Nanobody mutations against a HIT domain-containing protein

The target is a HIT domain-containing protein from Hyphomicrobiales.

Target sequence: MSDRPILETEHFYMLASIDPVVPVAGMVIPKRHSVDPFEMNGEEWADFANALAAAKAHFEDHKPAGFTLGWNVGAVGGQHVFHTHLHIIPRFEGEPNQGVGIRRIFRPADWRPAN

Starting nanobody, numbered sequentially along the chain: EVQLVESGGGVVQPGGSLRLSCAASGFKFKFFSMYWYRQAAGIERELIASIAVNGKAKYVDSVKGRFTISRDNSENTMYLQMNSLRAEDTGLYYCARKGVMISPDTGTIHPTPGYWGQGTLVTVSS

Folding the sequences together gives this model.
């Protein structure tokens, strides 16, 4: 079953994230198949700036205070779909884990930020 | 739903000009590349021009220098200005937005034909 794209540039689509933990998020995905961003070519990297700008503009209606961006690469890095996809996650003032970034992976599973 | 409606076709003499419009609705137009195709009788549709979200235009050689694609994101409308028309430009002109399919097992992205308008007829009559 196909997902509906949120945006399309020359070399990328953005799709909505289906992760129930992060309901307002997207995935920026190259049209050409590759497994990780290390395989993206020069034309894709040149267009990536346009894809990020469009993705950021799409989220402006939600008035984010910041973003977390990242690729999970390889199964050990948390990749479950082996087609390159950048997670773009808008972040908001007052959210439960405000200020917690990608370094959370170095903490125990039950860790919580200080109240 | 995605809807694309072409207009501006008509009968014109060789060397003349026409301006086609594509009115889009049902999606956030400014976030998508848009495409013009044409179809002459007995021939498959051919891509003739595209315009990216940043306004970058591309053309096939047969129309380069004569046709200009543009977009107005505030009006959700794409245009094709056609100058120096020739008999071989006769055909049905479609605007399009591409779609995508994801393979459920691998996550591989497959562009699909996507969404098309009904077409607008251009006749260049000698």

All structures and binding effects described here are predicted by computer rather than measured in a laboratory.

What does R97S + I109Y do to the starting nanobody?

Prediction: Predicted binding is reduced. In the parent sequence, I109 in the binder's CDR3 loop rests against target Y13, L15 and I29, while binder R97 only grazes target P5. The variant cannot be placed reliably on the target. Tyrosine may be too large or polar for that hydrophobic patch, but either mutation could be responsible.

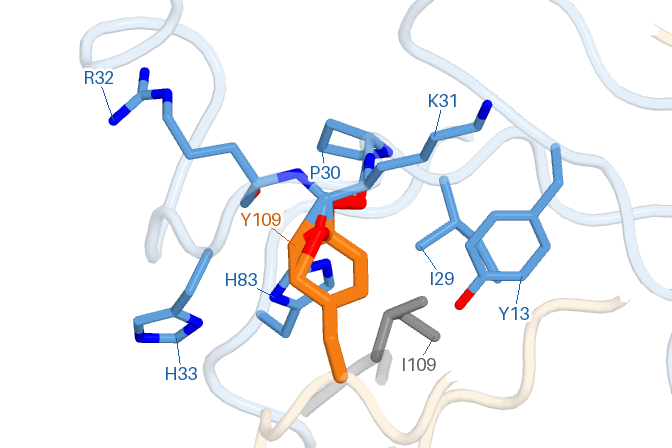
Binder I109Y near target Y13, I29, K31 and H83, with the old side chain gray, the new one orange and target residues blue. In every panel, a dashed line is a polar contact in that particular model; some don't hold up in repeat predictions, and the text doesn't count them.

How does K28T + Y35K + P111W compare with the parent sequence?

Prediction: This variant is predicted to bind more weakly. Binder Y35 in CDR1 originally hydrogen-bonds to target E8, whereas binder K28 only brushes target H58 and D61, and binder P111 target Y13. Lysine could in principle pair with the glutamate, yet no dependable binding arrangement emerges, and the three effects cannot be separated.

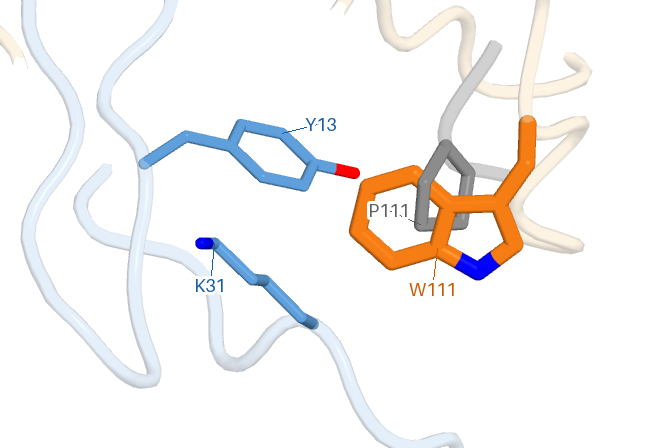
Binder P111W beside target Y13 and K31.

What happens with S33D + Y35G in CDR1?

Prediction: The pair is predicted to impair binding. Both original residues hydrogen-bond to target E8, binder S33 doing so backbone to backbone. The variant's position on the target is uncertain. Aspartate may repel the glutamate, and glycine removes a side chain that bonds to it, so both mutations plausibly contribute.

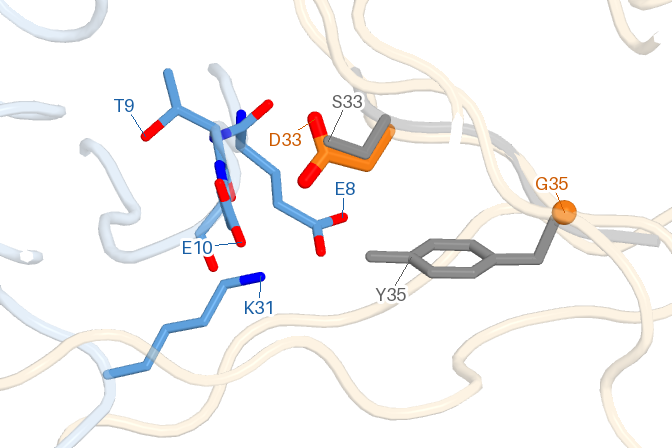
Binder S33D + Y35G overlaid on the parent pose, with target E8, T9, E10 and K31.

What is the effect of N54L + I109S?

Prediction: Weaker binding is expected. In the parent sequence, N54 in CDR2 lies against target N50 and binder I109 covers target Y13, L15 and I29; the variant has no convincing fit. Small, polar serine probably covers that patch poorly, though N54L may also matter.

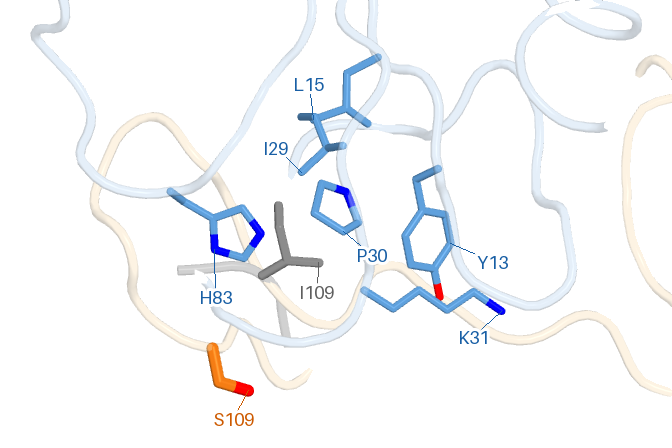
Binder I109S overlaid on the parent pose, near target Y13, L15 and I29.

How does G99Y in CDR3 affect binding?

Prediction: Predicted binding is reduced, so the starting design remains the parent sequence. Binder G99 hydrogen-bonds through its backbone to target Y13. With tyrosine there, the complex is too uncertain to assign contacts. A bulky ring replacing flexible glycine may change the loop's preferred shape.

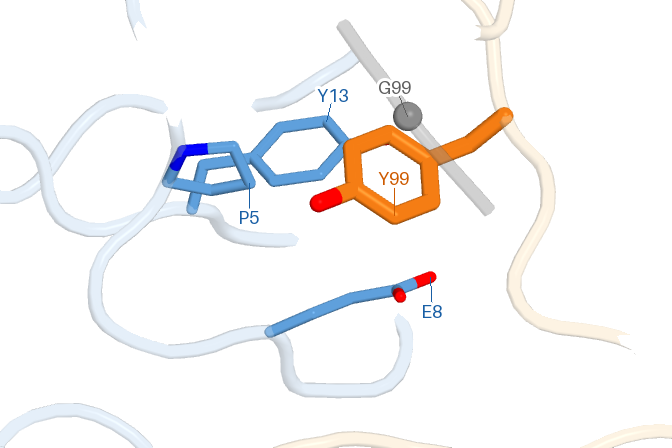
Binder G99Y overlaid on the parent pose, with target P5, E8 and Y13.

What does F31L do in CDR1?

Prediction: The variant is predicted to bind more tightly and becomes the parent sequence. Leucine keeps phenylalanine's contacts with target L7, A54 and H58 and its backbone hydrogen bond with E8, giving up only A57. Nearby, binder K28 gains a hydrogen bond to target H58, and binder Y35 settles against target E8. The smaller hydrophobic side chain may let CDR1 sit more snugly against the target's strand and helix.

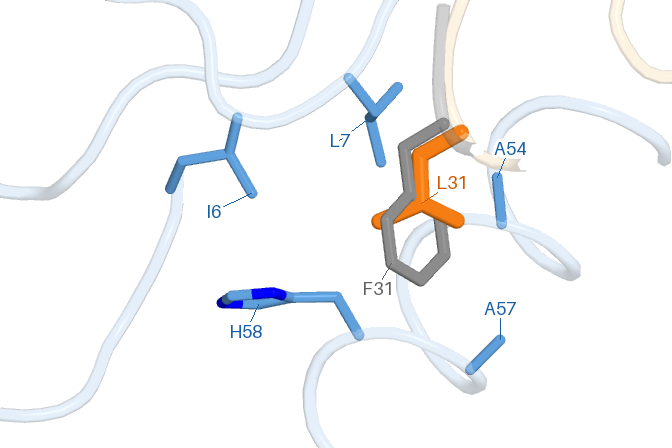
Binder F31L among target L7, A54, A57 and H58.

What happens with G99N?

Prediction: Predicted binding is improved, and the mutation is kept. Glycine's backbone bond to target Y13 gives way to an asparagine that touches target S2 and hydrogen-bonds to its backbone. Binder F32 loses contact with target E8, as does binder P111 with target K31. An amide suits exposed backbone, and the new hold on the target's N-terminal segment may outweigh those losses.

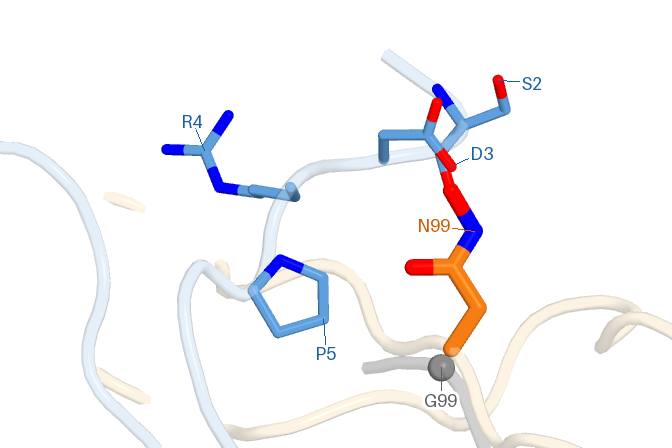
Binder G99N beside target S2, D3, R4 and P5.

How does K98R + M101T in CDR3 fare?

Prediction: It is predicted to improve binding, and both mutations join the parent sequence. Binder residue 98 stays peripheral, skimming target E8 and Y13 and, as arginine, P5 too. Binder M101 has no consistent partner, but T101 rests on target M1, and binder I102 gains contact with target D3. These contacts suggest a better fit to the target's N-terminus, although neither mutation is tested alone.

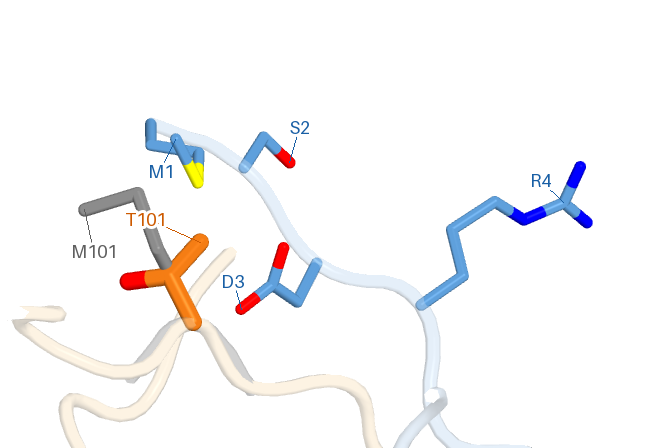
Binder M101T near target M1, S2, D3 and R4.

What is the effect of G107S in CDR3?

Prediction: The variant is predicted to bind more weakly. The binder backbone at this position keeps its hydrogen bond to target H83 and adds one to target H33, so the contacts do not explain the decline. The loop may prefer a backbone shape that glycine adopts more easily.

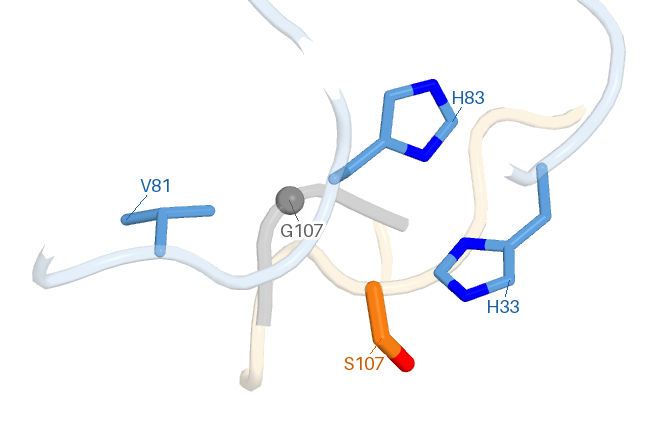
Binder G107S with target H33, V81 and H83.

What does L31K do?

Prediction: Predicted binding is greatly reduced. Binder L31 nestles among target L7, A54 and H58 and shares a backbone hydrogen bond with E8, while the lysine variant finds no reliable placement. Since both phenylalanine and leucine fit here, the likely problem is burying a charge on a largely nonpolar surface.

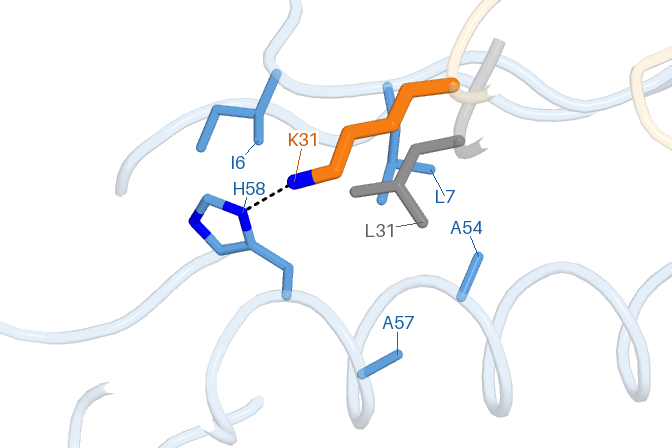
Binder L31K among target L7, A54, A57 and H58.

How does V100R in CDR3 compare?

Prediction: Much weaker binding is expected. Valine and arginine both lie against target Y13, so the contacts leave this large effect unexplained. One possibility is that a long, charged side chain is costly to accommodate where compact valine sits.

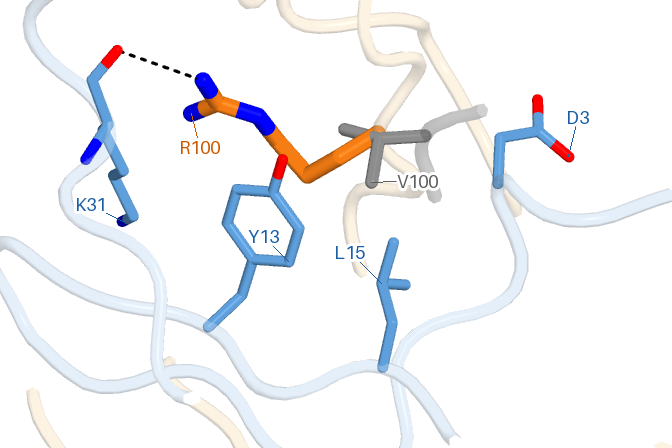
Binder V100R near target D3, Y13, L15 and K31.

What happens with A52T + T108R + I109L?

Prediction: This variant is predicted to bind more tightly, and all three mutations are carried forward. In CDR2, T52 presses against target E10, which alanine hardly reaches. In CDR3, T108 only grazes target H83, whereas R108 lies against both H83 and H33 and hydrogen-bonds to the latter. Binder L109 retains target Y13 and I29 but lets go of H83.

Elsewhere, binder T101 gains a hydrogen bond to the backbone of target S2, binder P104 meets target M1, and binder I102 leaves target D3. Arginine's reach and threonine's added bulk may both help, but the gain belongs to the combination.

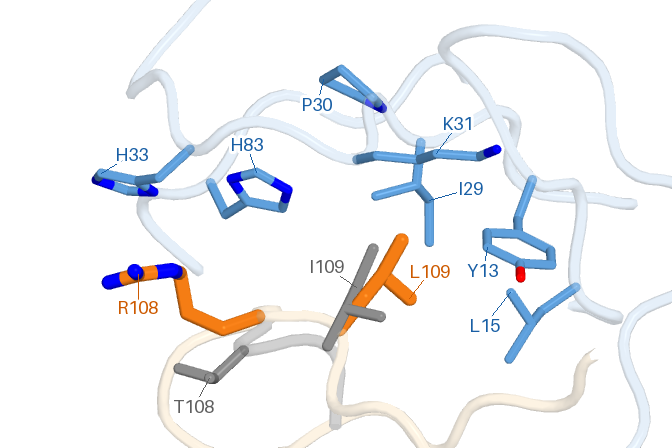
Binder T108R + I109L with target Y13, I29, H33 and H83.

What is the effect of S33T + T101W?

Prediction: Predicted binding is essentially unchanged, and the parent sequence stays. Binder T33 reproduces serine's packing and hydrogen bonds with target E8. Binder W101 only brushes target M1 and D3, giving up threonine's close contact with M1 and bond to S2. Binder V53 also leaves target T9, and binder P104 leaves M1. The contacts do not show why these losses cost so little.

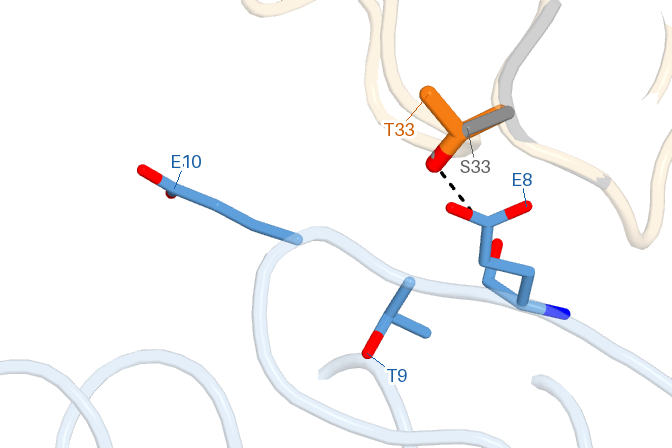
Binder S33T beside target E8, T9 and E10.

How does K58R in CDR2 fare?

Prediction: It is predicted to impair binding severely. Binder K58 forms a salt bridge with target E10; arginine pairs with target E8 instead, and the nanobody sits differently on the target. The charge is the same, which suggests that the size and shape of the charged group matter here.

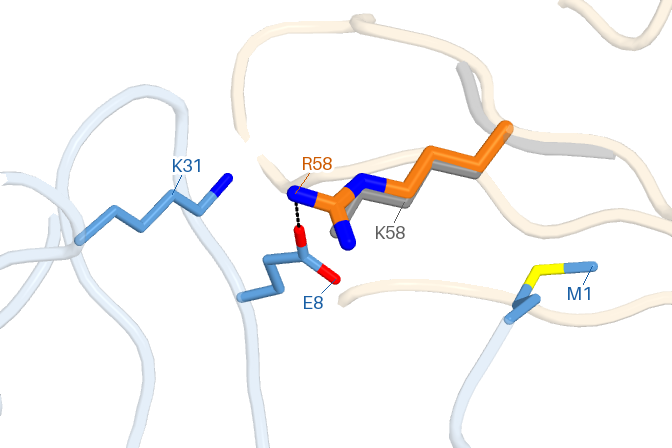
Binder K58R with target M1, E8 and K31, the parent binder overlaid on the variant's pose.

What does N99M + P104W do?

Prediction: Predicted binding is reduced. In the current parent sequence, binder N99 hydrogen-bonds to the backbone of target D3; methionine instead leans on R4 and P5. At binder position 104, tryptophan trades target M1 for I18, M27 and V81. Binder G107 gains a backbone bond to target H83 and binder L109 reaches target K31 and H83, while binder T101 loses its bond to target S2 and binder R108 its contact with H83. The added packing may not repay the lost hydrogen bonds to the N-terminal segment.

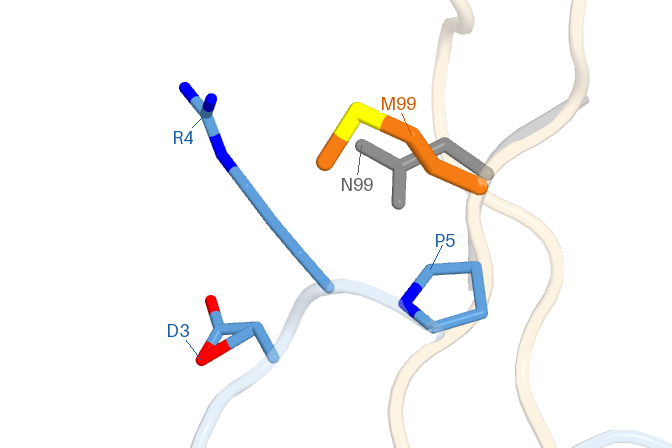
Binder N99M near target D3, R4 and P5.

What happens with N99Y?

Prediction: The variant is predicted to bind more weakly. Tyrosine retains the hydrogen bond to the backbone of target D3 and adds contact with R4, and binder I102 regains D3. However, binder T101 loses its bond to target S2, and binder P104 and R108 part from target M1 and H83, respectively. As with the other large side chains tried here, bulk may unsettle the rest of CDR3.

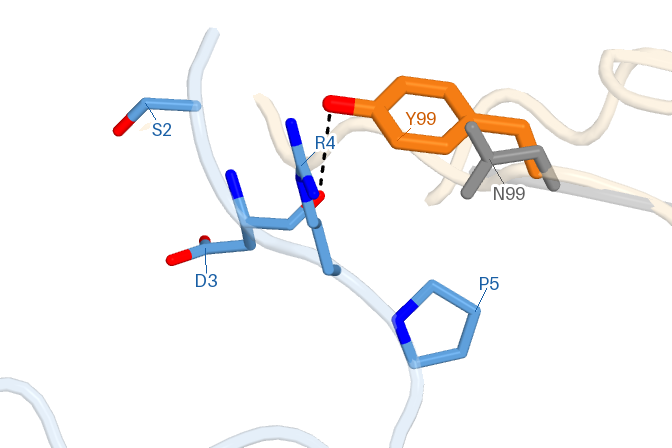
Binder N99Y beside target S2, D3, R4 and P5.

How does Y35F affect binding?

Prediction: Predicted binding is sharply reduced. Binder Y35 both lies against target E8 and hydrogen-bonds to it, and with phenylalanine no trustworthy complex emerges. Only the hydroxyl is removed, pointing to that hydrogen bond as an anchor. This agrees with the earlier variants containing Y35K and Y35G.

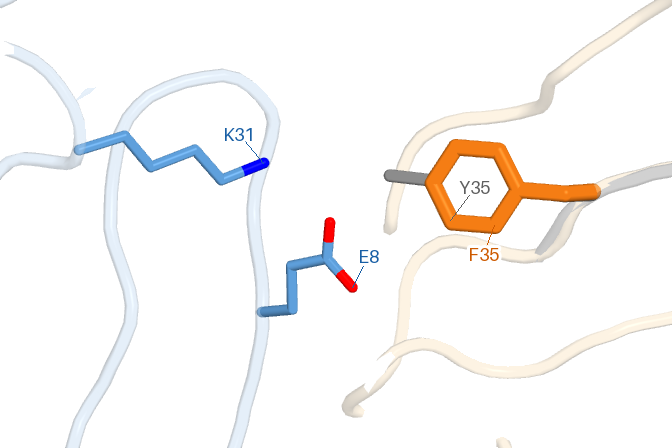
Binder Y35F overlaid on the parent pose, with target E8 and K31.

Which design comes out best overall?

The best carries F31L + A52T + K98R + G99N + M101T + T108R + I109L. It is predicted to bind far more tightly than the starting nanobody, and its interface is modelled with confidence.

Final sequence: EVQLVESGGGVVQPGGSLRLSCAASGFKFKLFSMYWYRQAAGIERELIASITVNGKAKYVDSVKGRFTISRDNSENTMYLQMNSLRAEDTGLYYCARRNVTISPDTGRLHPTPGYWGQGTLVTVSS

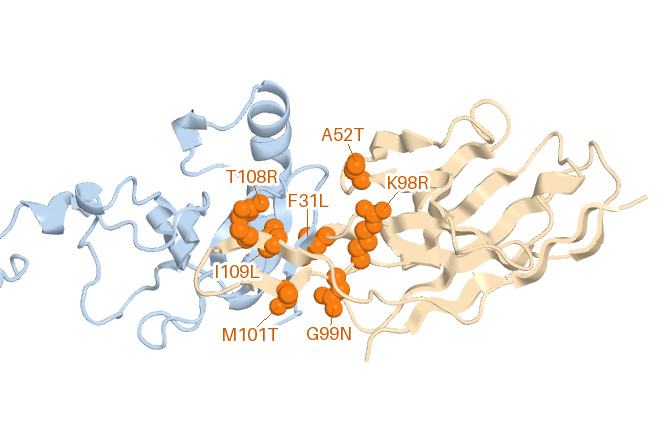
The final complex, with the target pale blue, the binder pale orange and side chains that differ from the start as orange spheres.

What does this target want from a binder?

The predictions favor a CDR1 that grips target E8 through the backbone of binder residues 31 and 33 and the hydroxyl of Y35. Binder position 31 suits a medium hydrophobic side chain against target L7, A54 and H58, flanked by binder F32 on target P5, I6 and L7 and binder K28 on target H58 and D61. In CDR2, lysines 56 and 58 form salt bridges with target E10, with binder T52 alongside.

In CDR3, they favor compact, polar N99 bonding to the target's N-terminal backbone, and aliphatic residues at 100, 102 and 109 over target Y13, L15 and I29. Binder T101 at the target's N-terminus and binder R108 at target H33 and H83 belong to favorable combinations, though their individual value is untested.

The predictions disfavor a positive charge at binder positions 31 and 100, loss of the hydroxyl at 35, arginine at 58, large side chains at 99 and serine in place of G107. Even conservative mutations can be costly, and extra contacts do not by themselves improve predicted binding.